The target is a thioredoxin family protein from Cytophagaceae. Its binding site combines a tryptophan-bearing loop, a helical stretch with hydrophobic residues and lysines, and neighbouring loops with exposed backbone.

Target sequence: MKKLLSILFLALLTLPAFAEGDGVNFFEGSFRQALAKAKKEKKMVMLDAYTSWCGPCKVLKNKVFPNKELGAYINEHFVSIGVDMEAGEGPALANMYPVEGYPTILFLDASGKIKKKVLGLPQGGAKELLGVAKNIK

The starting design is an 80-residue minibinder: SRLRVYRQFELLLRYYPQMDYEEFRREMREQIREFRRRYPNDRRIQRALREFERILRRNEENGQPIRDAFRRLAYKYLLQ

This is the structural model for those sequences.
């Protein structure tokens, strides 16, 4: 009886967390903390460089990042962080990572080196962005 | 700055076919308002923004295609 309850409890603890989240999970913290987390977890960083007034930025957040297949891959391989490039630490990051417009998605290694830059939304939406992320070496 | 304004409108127009029209109009108006505040002394930017507003109003009334019109005016006032 007690061992059966222990096995059931352990099995319950091993249930995948896939059912609790859809799409890309965004780290709640500073960019420096995102880099540190990525280094600790042996992941890269996906930086969503946006502004509060940017229409295509809203499309990215509402129609691309919620995609389940994209989220599953990105969350496994990247620490994702969104930064308003005109607020908080954003202006300092905009000097470090100059961009031509918004949104810009920057795929970085854990040291902050740019591995890939995507200006705007990919025309193929989440599927195209997923392909971009999978081809980063 | 004119290249940046051009680029930002081009990015928004790229997604127009994937937006509800009311969403597109709202986002275009917000972006026009923002750049009007940012570049009050740039006559070419200001003229482009007025023409963009006119296109939005005309499309609402007549249903005319707007993407090519925005691109033509953006090129005329922001890149030339």
């Amino acid at each position: 009886m007690k061992k059966l309850l222990s096995i059931l409890f352990l099995a319950l603890l091993t249930l995948p967390a896939f059912a609790e989240g859809d799409g890309v999970n965004f780290f709640e913290g500073s960019f420096r903390q995102a880099l540190a987390k990525a280094k600790k977890e042996k992941k890269m960083v996906m930086l969503d460089a946006y502004t509060s007034w940017c229409g295509p930025c809203k499309v990215l957040k509402n129609k691309v990042f919620p995609n389940k297949e994209l989220g599953a891959y990105i969350n496994e391989h990247f620490v994702s962080i969104g930064v308003d490039m005109e607020a908080g630490e954003g202006p300092a990051l905009a000097n470090m990572y100059p961009v031509e417009g918004y949104p810009t998605i920057l795929f970085l290694d854990a040291s902050g080196k740019i591995k890939k830059k995507v200006l705007g939304l990919p025309q193929g939406g989440a599927k195209e962005l997923l392909g971009v992320a999978k081809n980063i070496k | 700055s004119r290249l940046r304004v051009y680029r930002q409108f081009e990015l928004l127009l790229r997604y127009y076919p994937q937006m509800d029209y009311e969403e597109f109009r709202r986002e275009m108006r917000e972006q026009i308002r923002e750049f009007r505040r940012r570049y009050p002394n740039d006559r070419r930017i200001q003229r482009a923004l007025r023409e963009f507003e006119r296109i939005l109003r005309r499309n609402e009334e007549n249903g005319q295609p707007i993407r090519d019109a925005f691109r033509r005016l953006a090129y005329k006032y922001l890149l030339q």

Binder helices 1 and 2 face the site, around target Trp53, Pro56, Tyr102 and Leu121. All structures and binding effects here are computed, not measured. Each design makes changes to the incumbent, the best binder so far.

Do glutamate in place of Arg4 and glutamine in place of Leu11 improve predicted binding?

Result: Yes, it rises greatly, and this design becomes the incumbent. On helix 1, Leu11 rests against target Gly101, whereas Gln11 touches target Pro56 and hydrogen bonds to the backbone of Tyr102 and Leu121. An amide can satisfy backbone groups as leucine cannot, which may explain the gain. Glu4 also picks up a contact with target Trp53, so neither change earns sole credit.

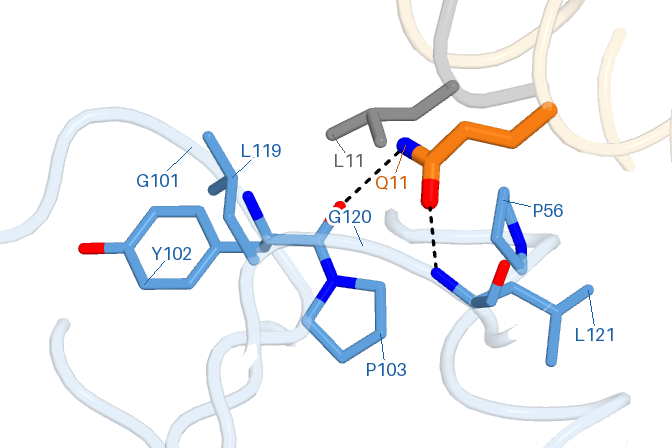
Glutamine (orange) in place of Leu11 (gray), with target residues in blue, including Pro56, Tyr102 and Leu121. Throughout, dashed lines are the polar contacts of just the one model drawn; some don't hold up in repeat predictions, and the text doesn't count them.

What is the predicted effect on binding of lysine in place of Tyr15 and phenylalanine in place of Glu60?

Result: Strongly negative, with no reliable placement of the binder. Tyr15, on helix 1, lies against target Val59, Lys63, Val64, Leu121 and Gln123. Lysine probably suits this largely hydrophobic patch poorly, though the change at binder loop position 60, which has no steady target contact, may contribute.

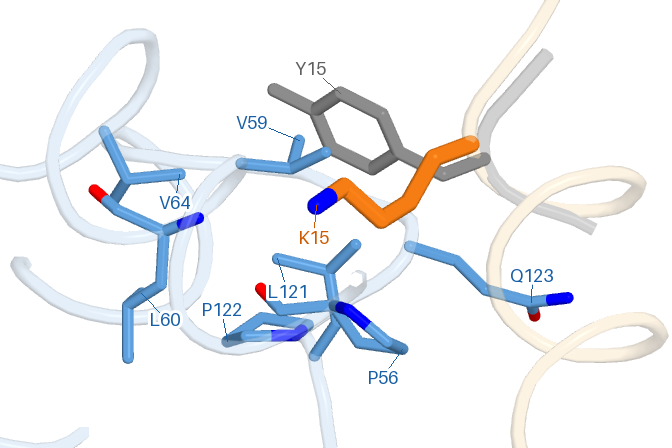
Lysine in place of Tyr15, overlaid on the incumbent's pose, near target Val59, Val64 and Leu121.

Would a design with leucine in place of Gln11 and isoleucine in place of Glu30 be expected to bind less well than the incumbent?

Result: Yes, far less well. Leu11 touches target Leu119 but gives up both backbone hydrogen bonds. On helix 2, Ile30 trades a salt bridge with target Lys58 for contact with Trp53. The hydrophobic contacts seem poor replacements for the polar ones.

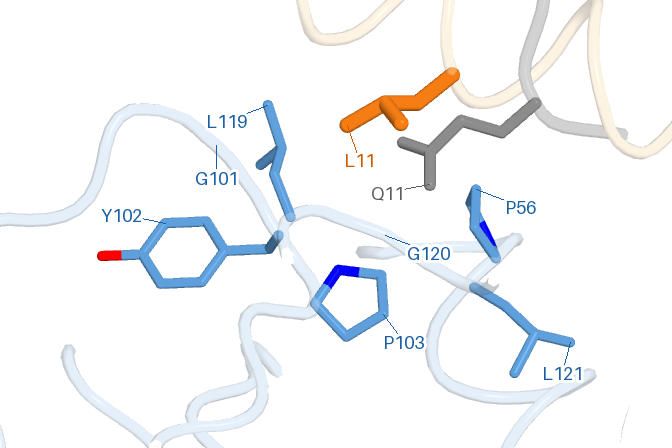
Leucine in place of Gln11, near target Tyr102, Leu119 and Leu121.

Do leucine in place of Ile66 and methionine in place of Ala74 damage predicted binding?

Result: They don't; it improves, and both join the incumbent. These helix 4 positions make no steady target contact before or after, so contacts do not explain the gain. Better packing within the binder is one possibility.

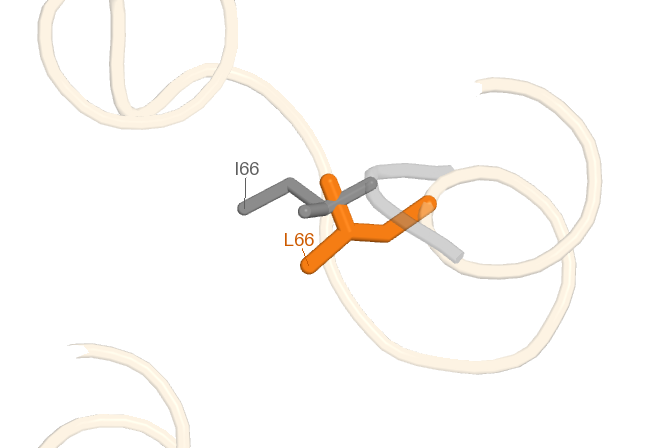
Leucine in place of Ile66, with no target residue close enough to draw.

Is the effect of leucine in place of both Glu27 and Arg29 on predicted affinity positive, negative or null?

Result: About null, and the incumbent stays. On helix 2, Glu27 leans on target Val59, which Leu27 only grazes, while position 29 has no lasting target contact either way. Neither original side chain appears essential.

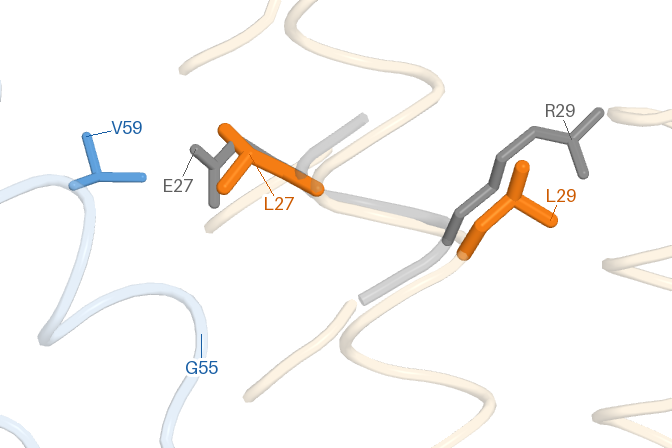
Leucine in place of Glu27 and Arg29, with target Gly55 and Val59.

Do leucine in place of Arg14 and serine in place of Tyr15 make modelled binding better?

Result: No, it gets worse. Position 14 only brushes target Gln123 with either side chain. Ser15 touches just target Pro56, and the binder shifts its pose. Serine is probably too small to cover the patch that tyrosine spans.

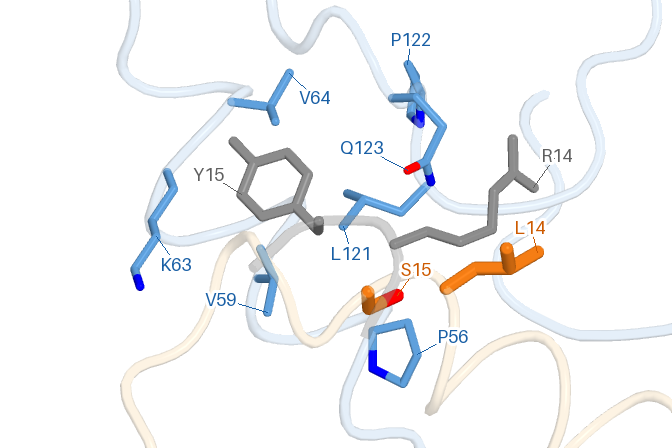
Serine in place of Tyr15 and leucine in place of Arg14, near target Pro56, Val59 and Gln123.

What is the computed effect on binding of arginine in place of Gln11 and glutamate in place of Tyr15?

Result: Very negative, and no dependable pose emerges. The design gives up both Gln11's bonds to the target backbone and Tyr15's broad contact. Partly burying two charges in their place is likely costly.

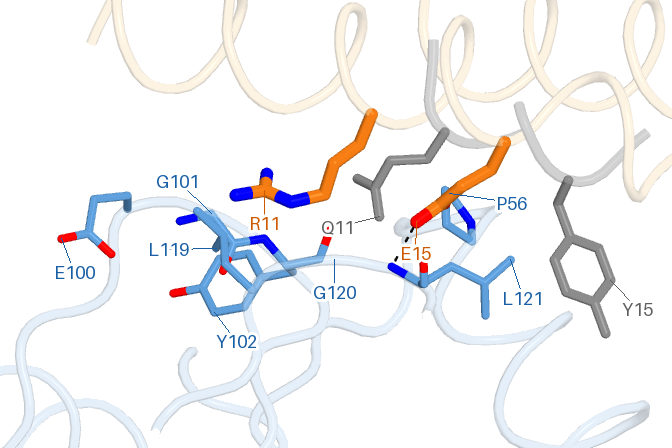
Glutamate in place of Tyr15 and arginine in place of Gln11, with target Pro56, Tyr102 and Leu121.

Would asparagine in place of Phe35 and lysine in place of Arg38 weaken predicted binding?

Result: Yes, greatly. Both helix 2 positions meet target Trp53. Lys38 keeps that contact and the salt bridge to target Glu86, but Asn35 scarcely reaches the tryptophan. Losing phenylalanine's aromatic surface is therefore the likelier cause.

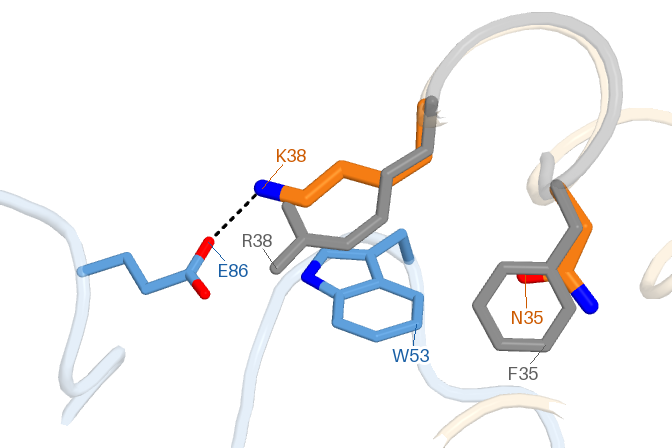
Lysine in place of Arg38 and asparagine in place of Phe35, with target Trp53 and Glu86.

Do phenylalanine in place of Glu4 and arginine in place of Gln18 damage modelled binding?

Result: They do; it suffers badly. Phe4 keeps the contact with target Trp53 and adds Gly101 and Tyr102. In the binder's loop, Arg18 retains a hydrogen bond to the backbone of target Gln123 and adds contact with Gly124. However, binder Gln8 loses its packing against target Trp53 and Pro56, so the new ring may be crowding a useful neighbour.

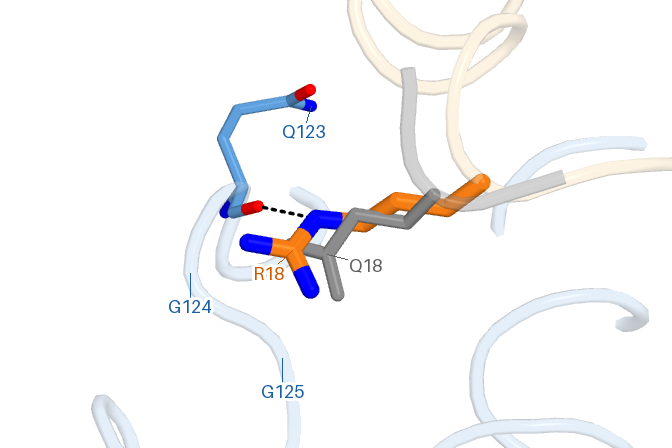
Arginine in place of Gln18, beside target Gln123, Gly124 and Gly125.

With lysine in place of Glu23 and valine in place of Glu30, is the effect on computed affinity positive, negative or null?

Result: Sharply negative, and the binder's position becomes uncertain. In the incumbent, these helix 2 glutamates form salt bridges with target Lys63 and Lys58, respectively. Reversing one charge and removing the other probably spoils the match to this positive surface.

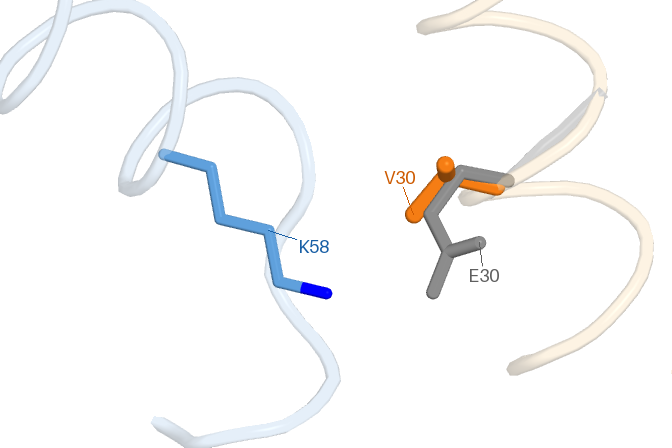
Valine in place of Glu30, overlaid on the incumbent's pose, with target Lys58.

Do alanine in place of Glu4 and lysine in place of Arg38 improve predicted binding?

Result: No, it stays about the same, and the incumbent is kept. Ala4 loses touch with target Trp53. Lys38 still meets that ring, this time without a salt bridge to target Glu86. Both lost interactions look dispensable, and the tolerance for Lys38 points again to Asn35 as the problem in the earlier pairing.

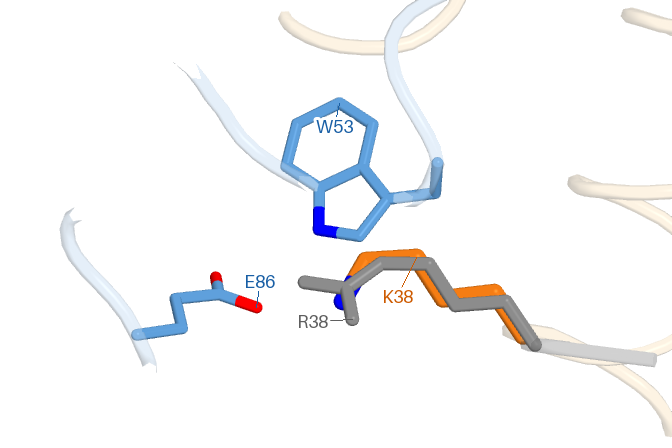
Lysine in place of Arg38, near target Trp53 and Glu86.

What is the expected effect on binding of arginine in place of Gln11 and lysine in place of Tyr15?

Result: Strongly negative, with no trustworthy pose. Position 15 fares badly alongside Arg11 whether it is positive or negative. That suggests the trouble lies in losing the amide and the ring more than in the sign of the charge.

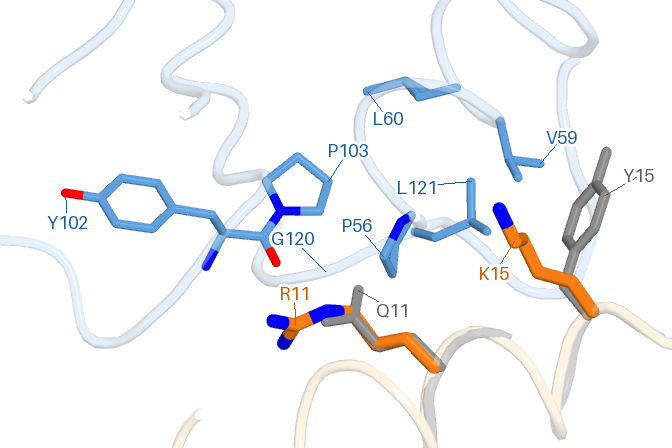
Lysine in place of Tyr15 and arginine in place of Gln11, overlaid on the incumbent's pose, near target Pro56, Tyr102 and Leu121.

Would a design with tryptophan in place of Gln8 and methionine in place of Leu12 be predicted to bind less well?

Result: Yes, much less well. On helix 1, Trp8 touches target Trp53, Cys54 and Pro56 but lacks Gln8's hydrogen bond to the backbone of target Tyr102. Met12 keeps the contact with target Pro56 and adds Val59. The added bulk apparently fails to repay the lost bond.

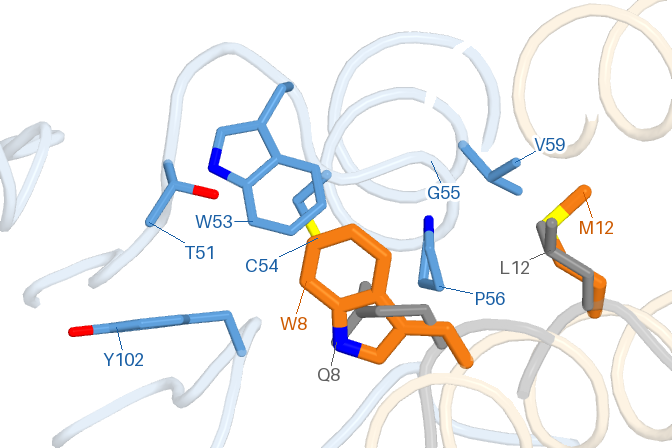
Tryptophan in place of Gln8 and methionine in place of Leu12, near target Trp53, Pro56, Val59 and Tyr102.

Do methionine in place of Gln31 and glutamine in place of Arg38 harm computed binding?

Result: They do; it declines. On helix 2, Gln31 hydrogen bonds to the backbone of target Trp53 and Gly55, while Met31 merely rests against target Gly55 and Pro56. Gln38 loses the salt bridge to target Glu86. Since an earlier design tolerates losing that bridge, the missing hydrogen bonds are the stronger suspect.

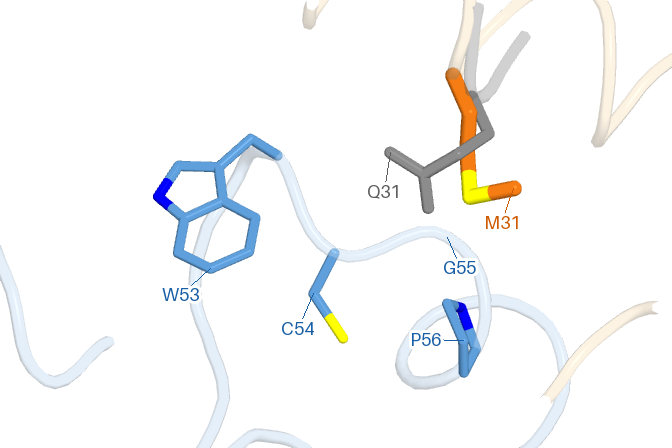
Methionine in place of Gln31, beside target Trp53, Gly55 and Pro56.

Is the effect of glutamate in place of Gln8 and tyrosine in place of Glu34 on predicted affinity positive, negative or null?

Result: Negative, by a wide margin. Glu8 resembles glutamine in shape but cannot donate a side-chain hydrogen bond, and the link to target Tyr102 disappears. On helix 2, Tyr34 gains a hydrogen bond to target Trp53 but forfeits the salt bridge with Lys58. Either loss could matter.

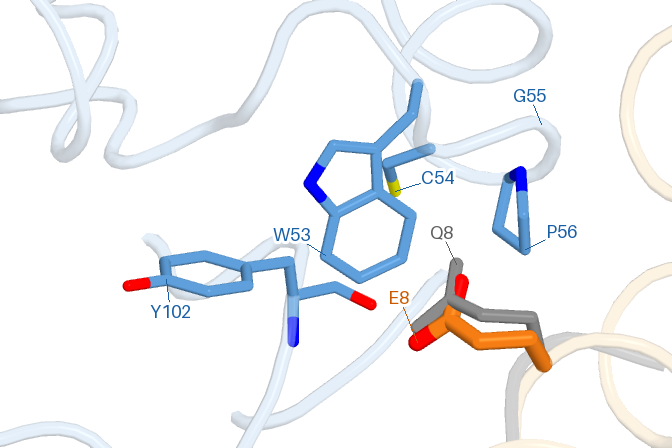
Glutamate in place of Gln8, near target Trp53, Pro56 and Tyr102.

Do methionine in place of Gln8 and glycine in place of Glu34 strengthen modelled binding?

Result: No, it is far weaker. Met8 touches target Trp53, Cys54, Pro56 and Tyr102, yet lacks the backbone hydrogen bond, as Trp8 and Glu8 do. That shared loss is suggestive, although Gly34 also abandons target Trp53 and Lys58 and may loosen helix 2.

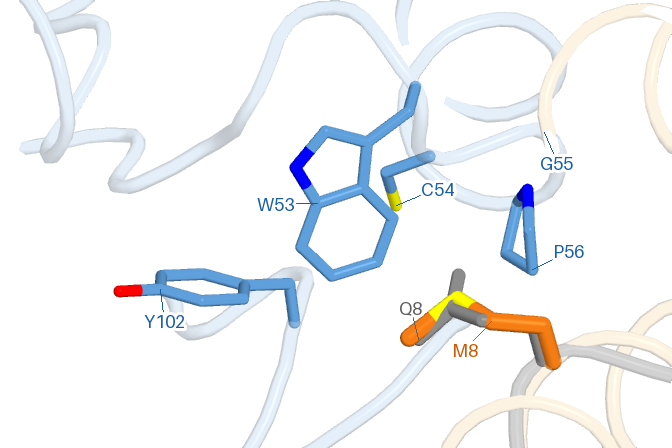
Methionine in place of Gln8, with target Trp53, Cys54, Pro56 and Tyr102.

What is the predicted effect on binding of glutamine in place of Glu27 and arginine in place of Phe35?

Result: Heavily negative, and the binder cannot be placed with confidence. Position 27 tolerates leucine in an earlier design, so suspicion falls on replacing the ring beside target Trp53 with a flexible, charged side chain.

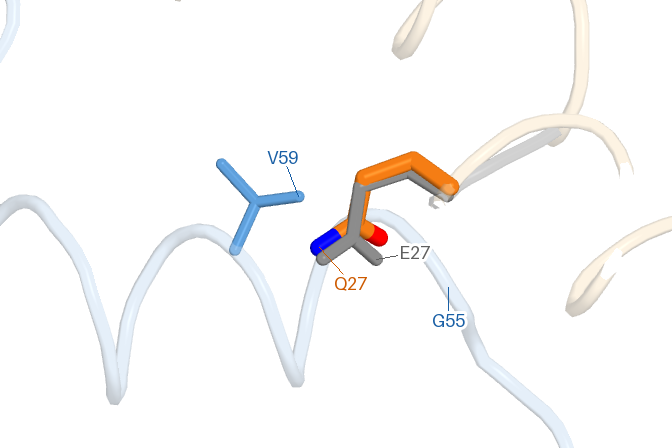
Glutamine in place of Glu27, overlaid on the incumbent's pose, near target Gly55 and Val59.

Would glutamate in place of Gln8 and lysine in place of Gln11 lower expected binding?

Result: Yes, by a great deal, leaving no convincing pose. The incumbent's two glutamines between them bond to the backbone of target Tyr102 and Leu121. Charged replacements probably cannot reproduce that pattern and are harder to strip of water.

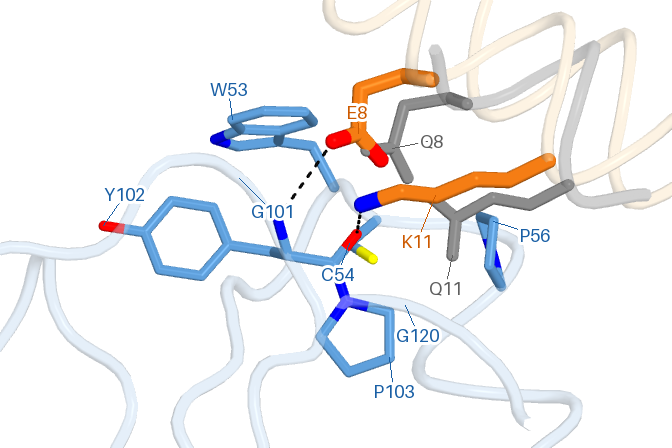
Lysine in place of Gln11 and glutamate in place of Gln8, with target Trp53, Pro56 and Tyr102.

The best design overall carries glutamate in place of Arg4, glutamine in place of Leu11, leucine in place of Ile66 and methionine in place of Ala74. It is predicted to bind far better than the start, with a confidently modelled interface.

Final sequence: SRLEVYRQFEQLLRYYPQMDYEEFRREMREQIREFRRRYPNDRRIQRALREFERILRRNEENGQPLRDAFRRLMYKYLLQ

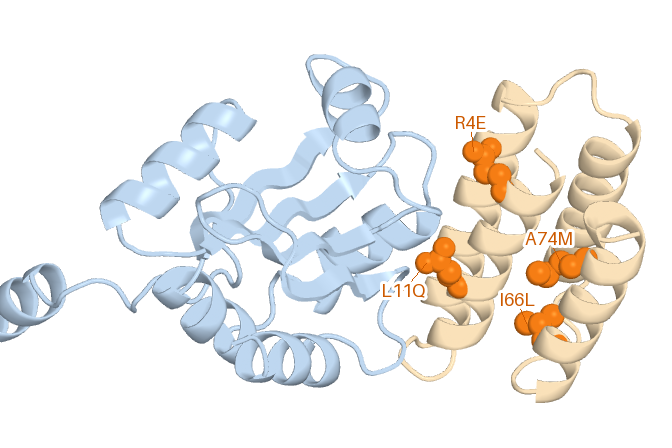
The final complex, with the target pale blue, the binder pale orange and side chains that differ from the start as orange spheres.

The predictions favor a binder that offers neutral amides to the target's exposed backbone: Gln8 to target Tyr102, Gln11 to target Tyr102 and Leu121, and Gln31 to target Trp53 and Gly55. They also favor aromatic rings, with Tyr15 over target Val59, Val64 and Leu121, and Phe35 against target Trp53. Glutamates at binder positions 23, 30 and 34 complement target Lys63 and Lys58, and the binder's Leu66 and Met74 are favored together away from the interface. Because the changes come in pairs, these individual roles remain inferences.

The binder appears to tolerate alanine at 4, leucine at 27 and 29, and lysine at 38. The predictions argue against charged or hydrophobic replacements for the three glutamines, small or charged replacements for the two rings, and removing the acids that pair with the target's lysines.